Q: The target is a bacterial nucleotidyltransferase domain-containing protein, or one domain of it: MAADLKTISETIKNYANDVRHVMPVDKVILFGSYAKGTATEQSDIDICFFLQSFLGKRRVDILYELLELTHKYKGVYFEPTVFPTEEIERGNPFVQEILRTGIEL

The starting binder is a nanobody: EVQLVESGGGLVQAGESLRLSCAASGSTSPIRSAGWYRQPPGKQREGVAAIGRLGRAYYAESVKGRFAISKANAKNTVYLQMNSLRPEDTAVYYCKVSGPRGSYWGQGTQVTVSS

Modelled complex:
């Protein structure tokens, strides 16, 4: 139990750092069941990235890059999502829920 | 209240360089991350460069190798060095700075590149 949680926490932080190396991340929020403490071994790891800029890329292309970065992490299932940082101020209900219930990494 | 003041725009010929500056005033916190955007005539605003909290720079493909973003945290200032300018780089350039409570935008500075 404790070793599994420590290993998953390290894995989550490593993935977030991999993303920080390739795109301009302003904020990373872990949300969903892992943030609420209700995750099971079948649960996806829900993680939200807020980017300073998409640098001319479409959101779907950024999502593809985020997913490609997950491939080296065996045994866990990341479900990344991404928004421009401005979305924090726009009242998007999904984003506001992520910010309210999530854990910033 | 954070205010951003851009400077360094102007009219230049293709192949020349310009350096844009964006100074953040009224801030009590260092710049965490920043970016430069541009709005070409008749087009939507697009991101061209960003710099992260730890100083890593990122670029749109159209400017990679020609533009360089940097920041001086002691001065709360972000820079964009624009080399080998082309007519298609003509746009109003805006800086954006991320702070703890959200993002702040500058008013914009015009860059015009004639052939």
């Amino acid at each position: 139990m404790a070793a599994d949680l420590k290993t998953i926490s390290e894995t989550i932080k490593n993935y977030a750092n991999d993303v920080r190396h390739v795109m301009p991340v302003d904020k990373v929020i872990l949300f969903g069941s892992y943030a609420k403490g209700t995750a099971t071994e079948q649960s996806d790891i829900d993680i939200c990235f807020f980017l300073q800029s998409f640098l001319g890329k479409r959101r779907v292309d950024i999502l593809y890059e985020l997913l490609e970065l997950t491939h080296k992490y065996k045994g866990v299932y990341f479900e990344p999502t991404v928004f421009p940082t401005e979305e924090i101020e726009r009242g998007n209900p999904f984003v506001q829920e992520i910010l309210r219930t999530g854990i910033e990494l | 209240e954070v205010q951003l003041v851009e400077s360094g725009g102007g009219l230049v010929q293709a192949g020349e360089s310009l350096r844009l500056s964006c100074a953040a005033s009224g801030s009590t916190s260092p710049i965490r991350s920043a970016g430069w955007y541009r709005q070409p005539p008749g087009k939507q605003r697009e991101g061209v460069a960003a710099i992260g909290r730890l100083g890593r720079a990122y670029y749109a493909e159209s400017v990679k190798g020609r533009f360089a973003i940097s920041k001086a945290n002691a001065k709360n200032t972000v820079y964009l060095q624009m080399n080998s300018l082309r007519p298609e780089d003509t746009a109003v350039y805006y800086c954006k700075v991320s702070g703890p409570r959200g993002s702040y935008w500058g008013q914009g500075t015009q860059v015009t590149v004639s052939s």

With each chain numbered sequentially, how does the nanobody sit?

A: Every structure and binding outcome here is a model's prediction, with no experimental measurement behind it. The binder's CDR2 lies along target residues Arg20 to Pro24. Its CDR1 and CDR3 hydrogen-bond to the target's Asp26 and Gln52, and CDR3 also reaches helical Glu86 and Glu89. Framework Tyr37 meets the target's Gln52 and Ser53.

Q: What does A50H/R101N do to the binder?

A: Ala50 in CDR2 rests against the target's Pro24, while Arg101 in CDR3 grazes Glu89. The pair is predicted to weaken binding, and the variant cannot be placed reliably. Histidine may crowd the site, but either replacement could be responsible.

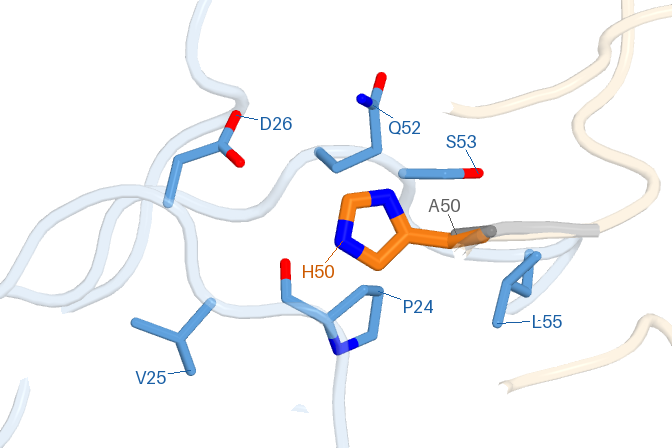
A50H laid onto the earlier pose near target Pro24, Gln52 and Leu55, with the old side chain gray, the new one orange and target residues blue. Throughout, dashed lines are the polar contacts of just the one model drawn; the text follows the consensus of the predictions, so the two can differ.

Q: And L54I?

A: Leu54 in CDR2 has no consistent contact with the target. Isoleucine is predicted to strengthen binding, so this variant becomes the current lead. Ile54 packs against the target's Arg20 and His21, and binder Ala50 gains contact with Gln52. Branching nearer the backbone probably presents the hydrophobic surface better to that helix.

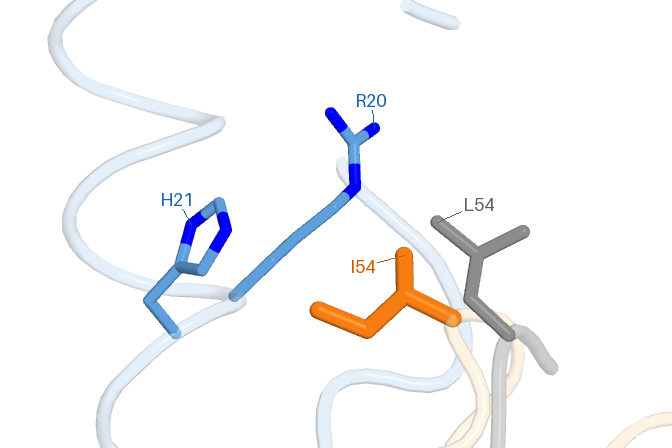
L54I beside target Arg20 and His21.

Q: What about K96P?

A: Lys96 in CDR3 hydrogen-bonds to the target's Gln52 and forms a salt bridge with Glu86. Proline is predicted to weaken binding greatly, leaving no trustworthy arrangement. It lacks both the charge and the hydrogen-bond donors, and may also distort the backbone.

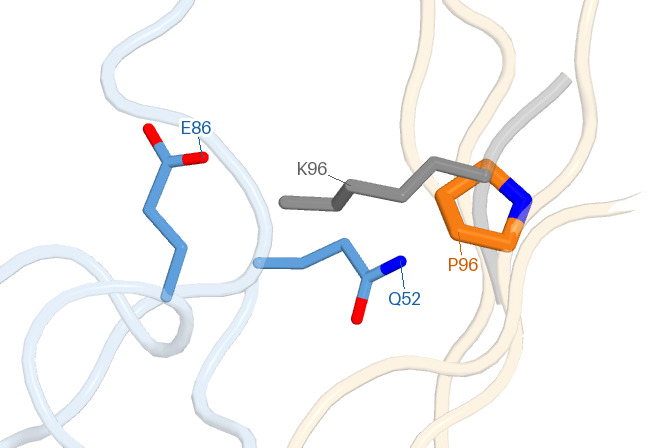
K96P with target Gln52 and Glu86.

Q: How does S33G fare?

A: Ser33 in CDR1 hydrogen-bonds to the target's Asp26 and Gln52. A large weakening of binding is predicted, and the docking becomes uncertain. Losing the hydroxyl plausibly removes a polar anchor.

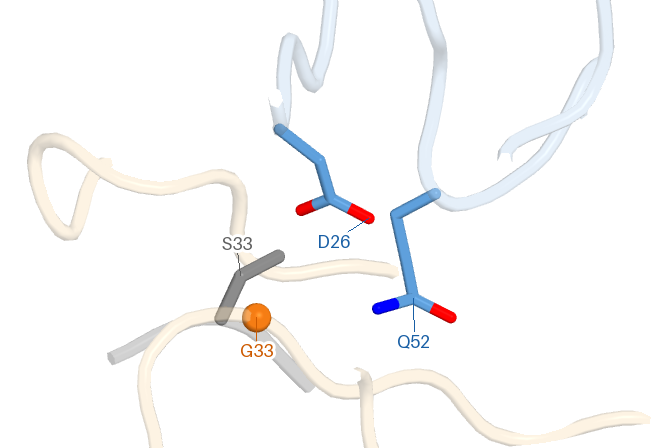
S33G with target Asp26 and Gln52.

Q: And S33R?

A: This replaces the same hydroxyl between Asp26 and Gln52 with a long, positive side chain. It too is predicted to weaken binding sharply, with no dependable placement. Arginine could in principle pair with aspartate, but is probably too large here.

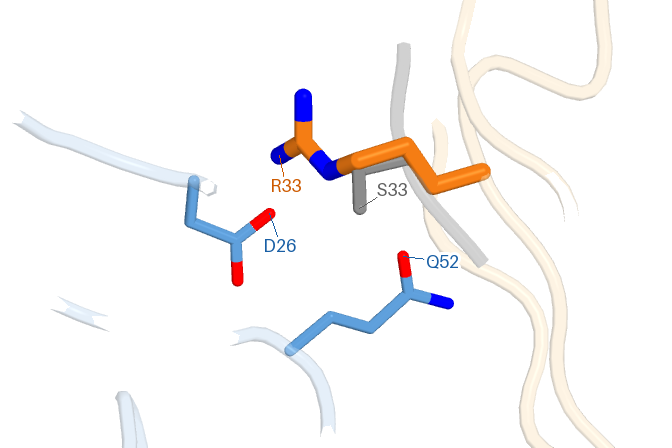
S33R with target Asp26 and Gln52.

Q: What happens with Y59L?

A: Tyr59 in CDR2 only brushes the target's Leu55. Leucine is predicted to weaken binding severely, and the complex is poorly defined. So faint a contact does not explain that; the ring may support the nanobody's own structure.

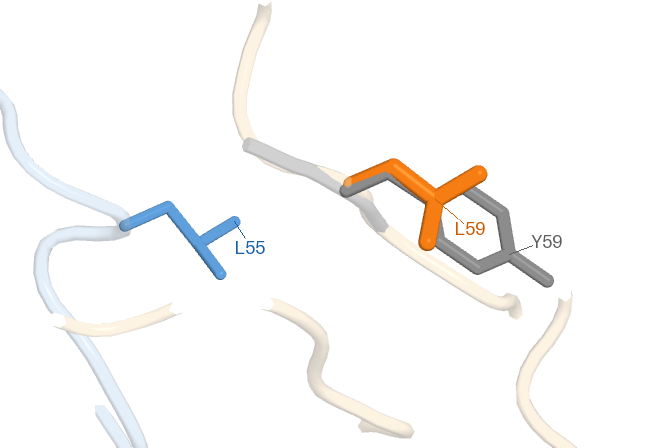
Y59L near target Leu55.

Q: What of Y58L/G102R?

A: Tyr58 in CDR2 covers target His21 through Pro24 and hydrogen-bonds to the Arg20 backbone; Gly102 in CDR3 skims Glu89. Together the replacements are predicted to weaken binding. Leu58 keeps Val22 through Pro24 but loses Arg20 and His21, and binder Ile54 also leaves His21. Arg102 hardly reaches Glu89, while the backbones of binder Ala34 and Lys96 gain hydrogen bonds to Gln52. Reduced coverage of the helix may be the cost, though neither replacement is isolated.

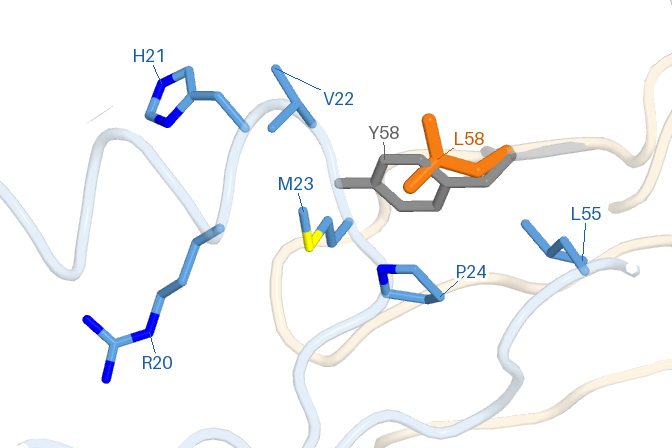
Y58L with target Arg20 through Pro24 and Leu55.

Q: And Y58W?

A: The same tyrosine, spanning target Arg20 to Pro24, becomes a larger aromatic. Tryptophan is predicted to weaken binding. It packs on Val22 through Pro24 and hydrogen-bonds to the Val22 backbone, but loses Arg20 and His21, and binder Ile54 slips off Arg20. The double ring seems to fit this surface less well.

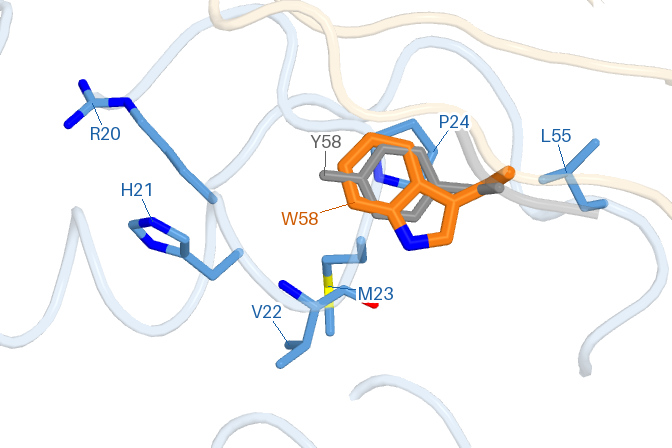
Y58W with target Arg20 through Pro24 and Leu55.

Q: What does K96R/S98T do?

A: In CDR3, Lys96 engages the target's Gln52 and Glu86, and Ser98 hydrogen-bonds to Asp26 and Gln52. The combination is predicted to weaken binding and yields no reliable geometry. Both replacements keep the chemistry but add bulk, so shape may matter at one position or both.

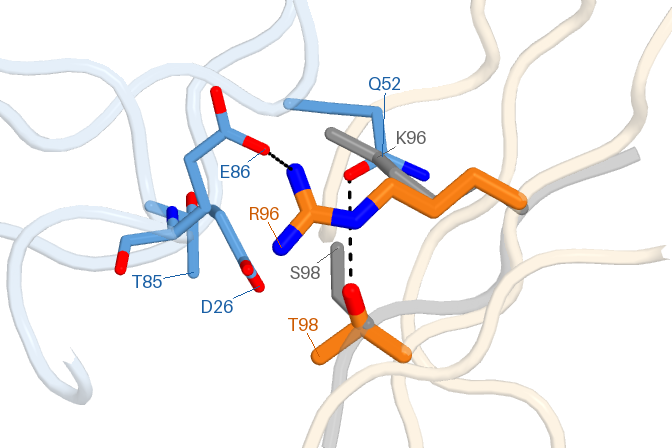
K96R/S98T with target Asp26, Gln52, Thr85 and Glu86.

Q: And R56N/S98N?

A: Arg56 in CDR2 packs on the target's His21 and hydrogen-bonds to its backbone, while Ser98 bonds to Asp26 and Gln52. This pair is predicted to strengthen binding and joins Ile54 in the current lead. Both asparagines touch lightly: Asn56 at Arg20 and His21, Asn98 at Asp26, Gln52 and Thr85. Binder Lys96 loses its packing on Glu86, but Arg32 gains a salt bridge with Asp26 and Arg53 a hydrogen bond to its backbone. The benefit may come from these neighbors, and cannot be assigned to either replacement.

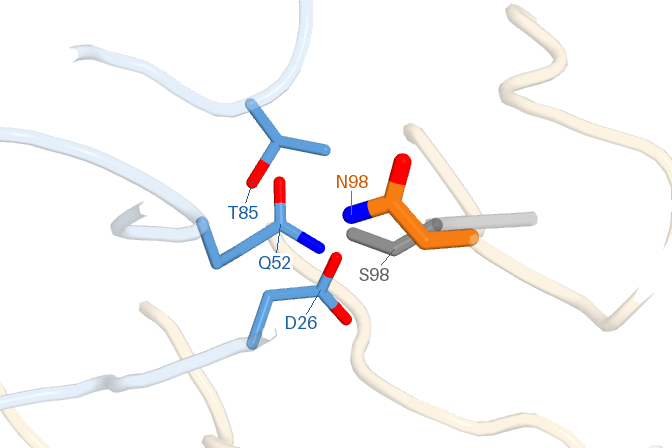
S98N with target Asp26, Gln52 and Thr85.

Q: How about S33A/Y58K?

A: Ser33 bonds to the target's Asp26 and Gln52; Tyr58 covers His21 through Pro24 and bonds to the Arg20 and His21 backbones. The variant is predicted to weaken binding greatly, and its position is unresolved. Removing the hydroxyl at 33 or putting a charge on a largely nonpolar patch could each be responsible.

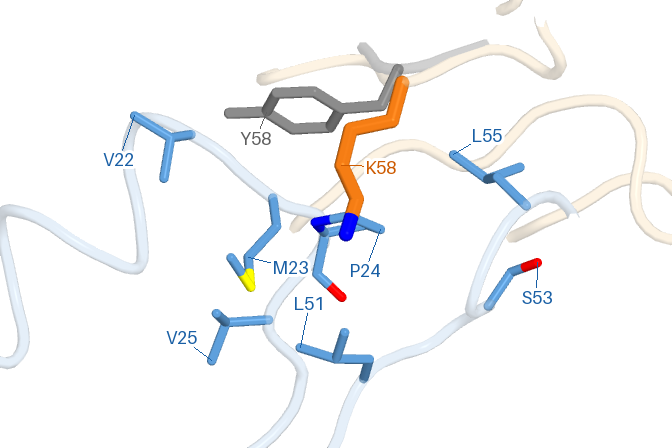
Y58K laid onto the earlier pose near target Val22 through Val25, Leu51, Ser53 and Leu55.

Q: And S33D?

A: Here the serine bonded to Asp26 and Gln52 becomes acidic. Again the replacement is predicted to weaken binding steeply, without a credible docking. Repulsion from Asp26 is likely, and the series suggests this spot needs a small, neutral hydrogen-bond donor.

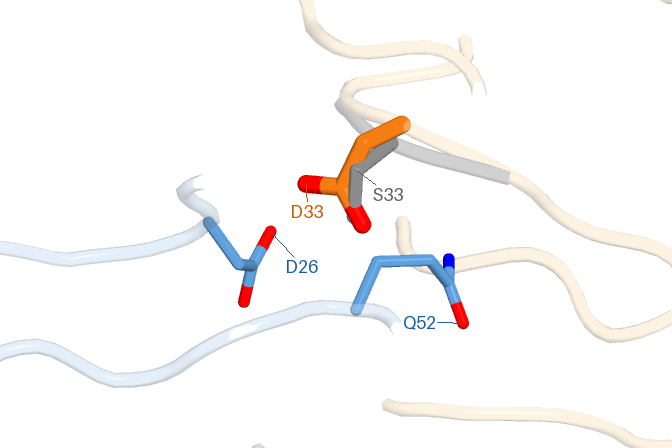
S33D laid onto the earlier pose beside target Asp26 and Gln52.

Q: What happens with A50G/S103Y?

A: Ala50 now nestles among the target's Pro24, Gln52 and Leu55, and the backbone of Ser103 in CDR3 hydrogen-bonds to Glu89. The prediction is a marked weakening of binding, with the chains' arrangement in doubt. Glycine may leave a cavity, or tyrosine may crowd the helix.

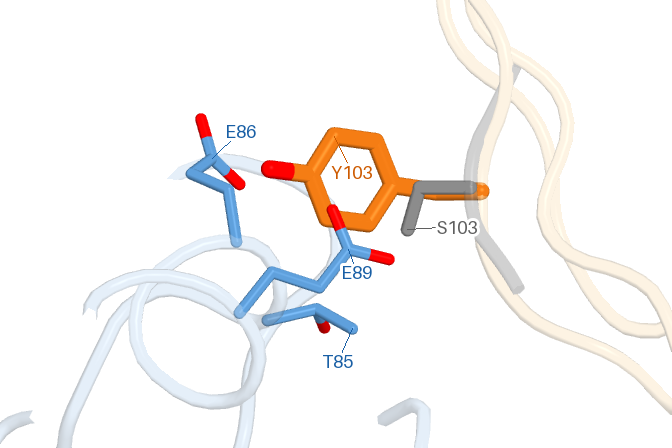
S103Y laid onto the earlier pose near target Thr85, Glu86 and Glu89.

Q: And Y58F?

A: This removes only the hydroxyl from Tyr58, which covers target His21 through Pro24 and bonds to the Arg20 and His21 backbones. It is predicted to strengthen binding greatly and is kept in the current lead. Phe58 retains the packing, binder Asn56 now hydrogen-bonds to the Arg20 backbone, and Asn98 settles against Thr85. A single aromatic ring appears to be the best fit, and dropping its hydroxyl may make way for Asn56.

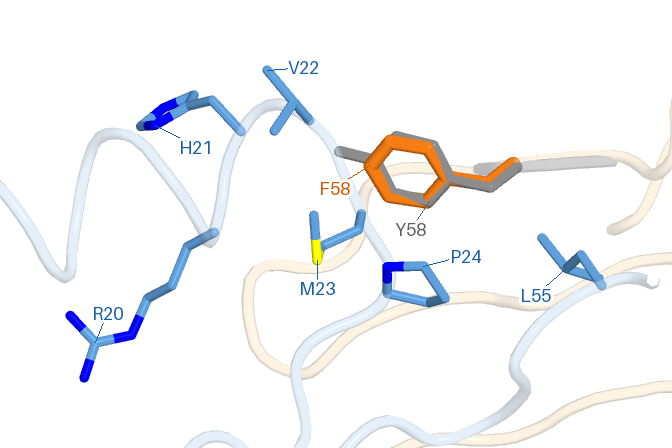
Y58F with target Arg20 through Pro24 and Leu55.

Q: What about G35K?

A: Gly35 in CDR1 makes only glancing contact with the target's Gln52. Lysine is predicted to weaken binding substantially. It packs on Gln52, bonds to its backbone and forms a salt bridge with Glu86, and binder Ile51 also gains a backbone bond to Gln52. However, binder Arg32 loses its salt bridge with Asp26, and Ser33 its hydrogen bond there. The added bulk probably shifts CDR1 away from more valuable contacts.

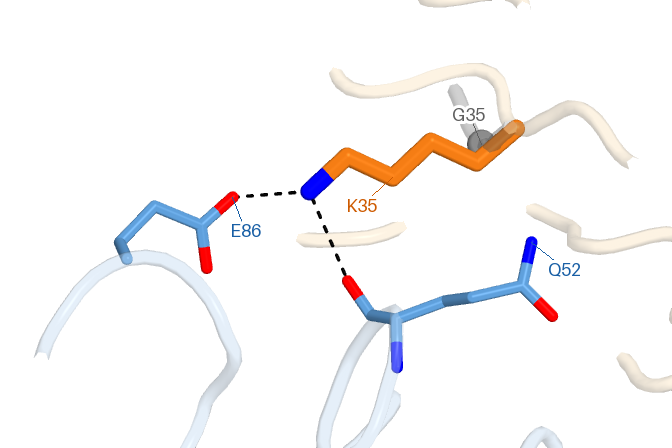
G35K with target Gln52 and Glu86.

Q: And N98D?

A: Asn98 lies against the target's Asp26 and Thr85. Aspartate is predicted to leave binding about the same, so the current lead stands. Asp98 keeps that packing and adds a hydrogen bond to Gln52, perhaps offset by its negative charge sitting near Asp26.

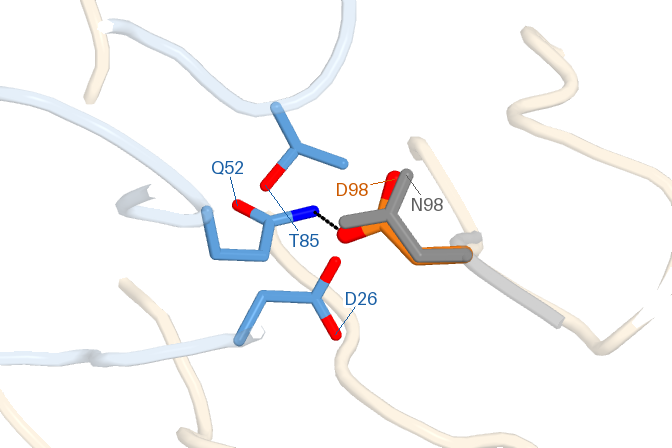
N98D with target Asp26, Gln52 and Thr85.

Q: Which design is best overall?

A: The one carrying L54I/R56N/Y58F/S98N, which has a confidently modelled interface and is predicted to bind far more strongly than the start: EVQLVESGGGLVQAGESLRLSCAASGSTSPIRSAGWYRQPPGKQREGVAAIGRIGNAFYAESVKGRFAISKANAKNTVYLQMNSLRPEDTAVYYCKVNGPRGSYWGQGTQVTVSS

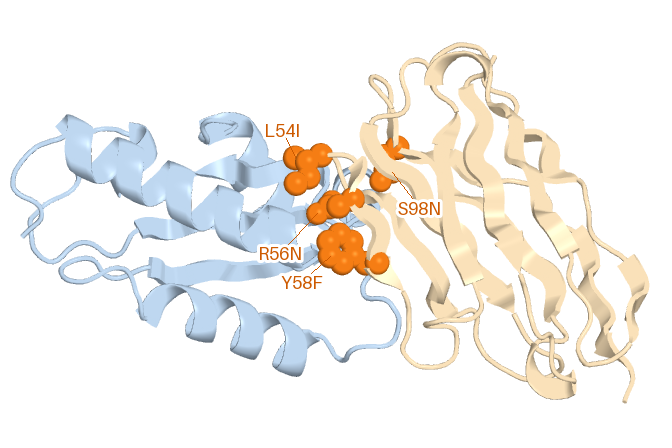
The whole final complex, with the target pale blue, the binder pale orange and side chains that differ from the start as orange spheres.

Q: What does this target want from a binder?

A: For the target's Arg20 to Pro24 stretch, the predictions favor phenylalanine at binder position 58 and isoleucine at 54, with Asn56 bonding to the backbone. Around target Asp26, they favor the hydroxyl of Ser33, supported by Arg32 and Arg53, the latter also pairing with Glu104. Binder Lys96 links Gln52 and Glu86, Tyr37 holds the Gln52 backbone, and position 98 accepts asparagine or aspartate.

They disfavor replacing Ser33 or Tyr59, proline at 96, tryptophan at 58 and lysine at 35, where new contacts come at the expense of those with Asp26. Keeping small Ala50 also looks prudent, although its replacements appear only in pairs.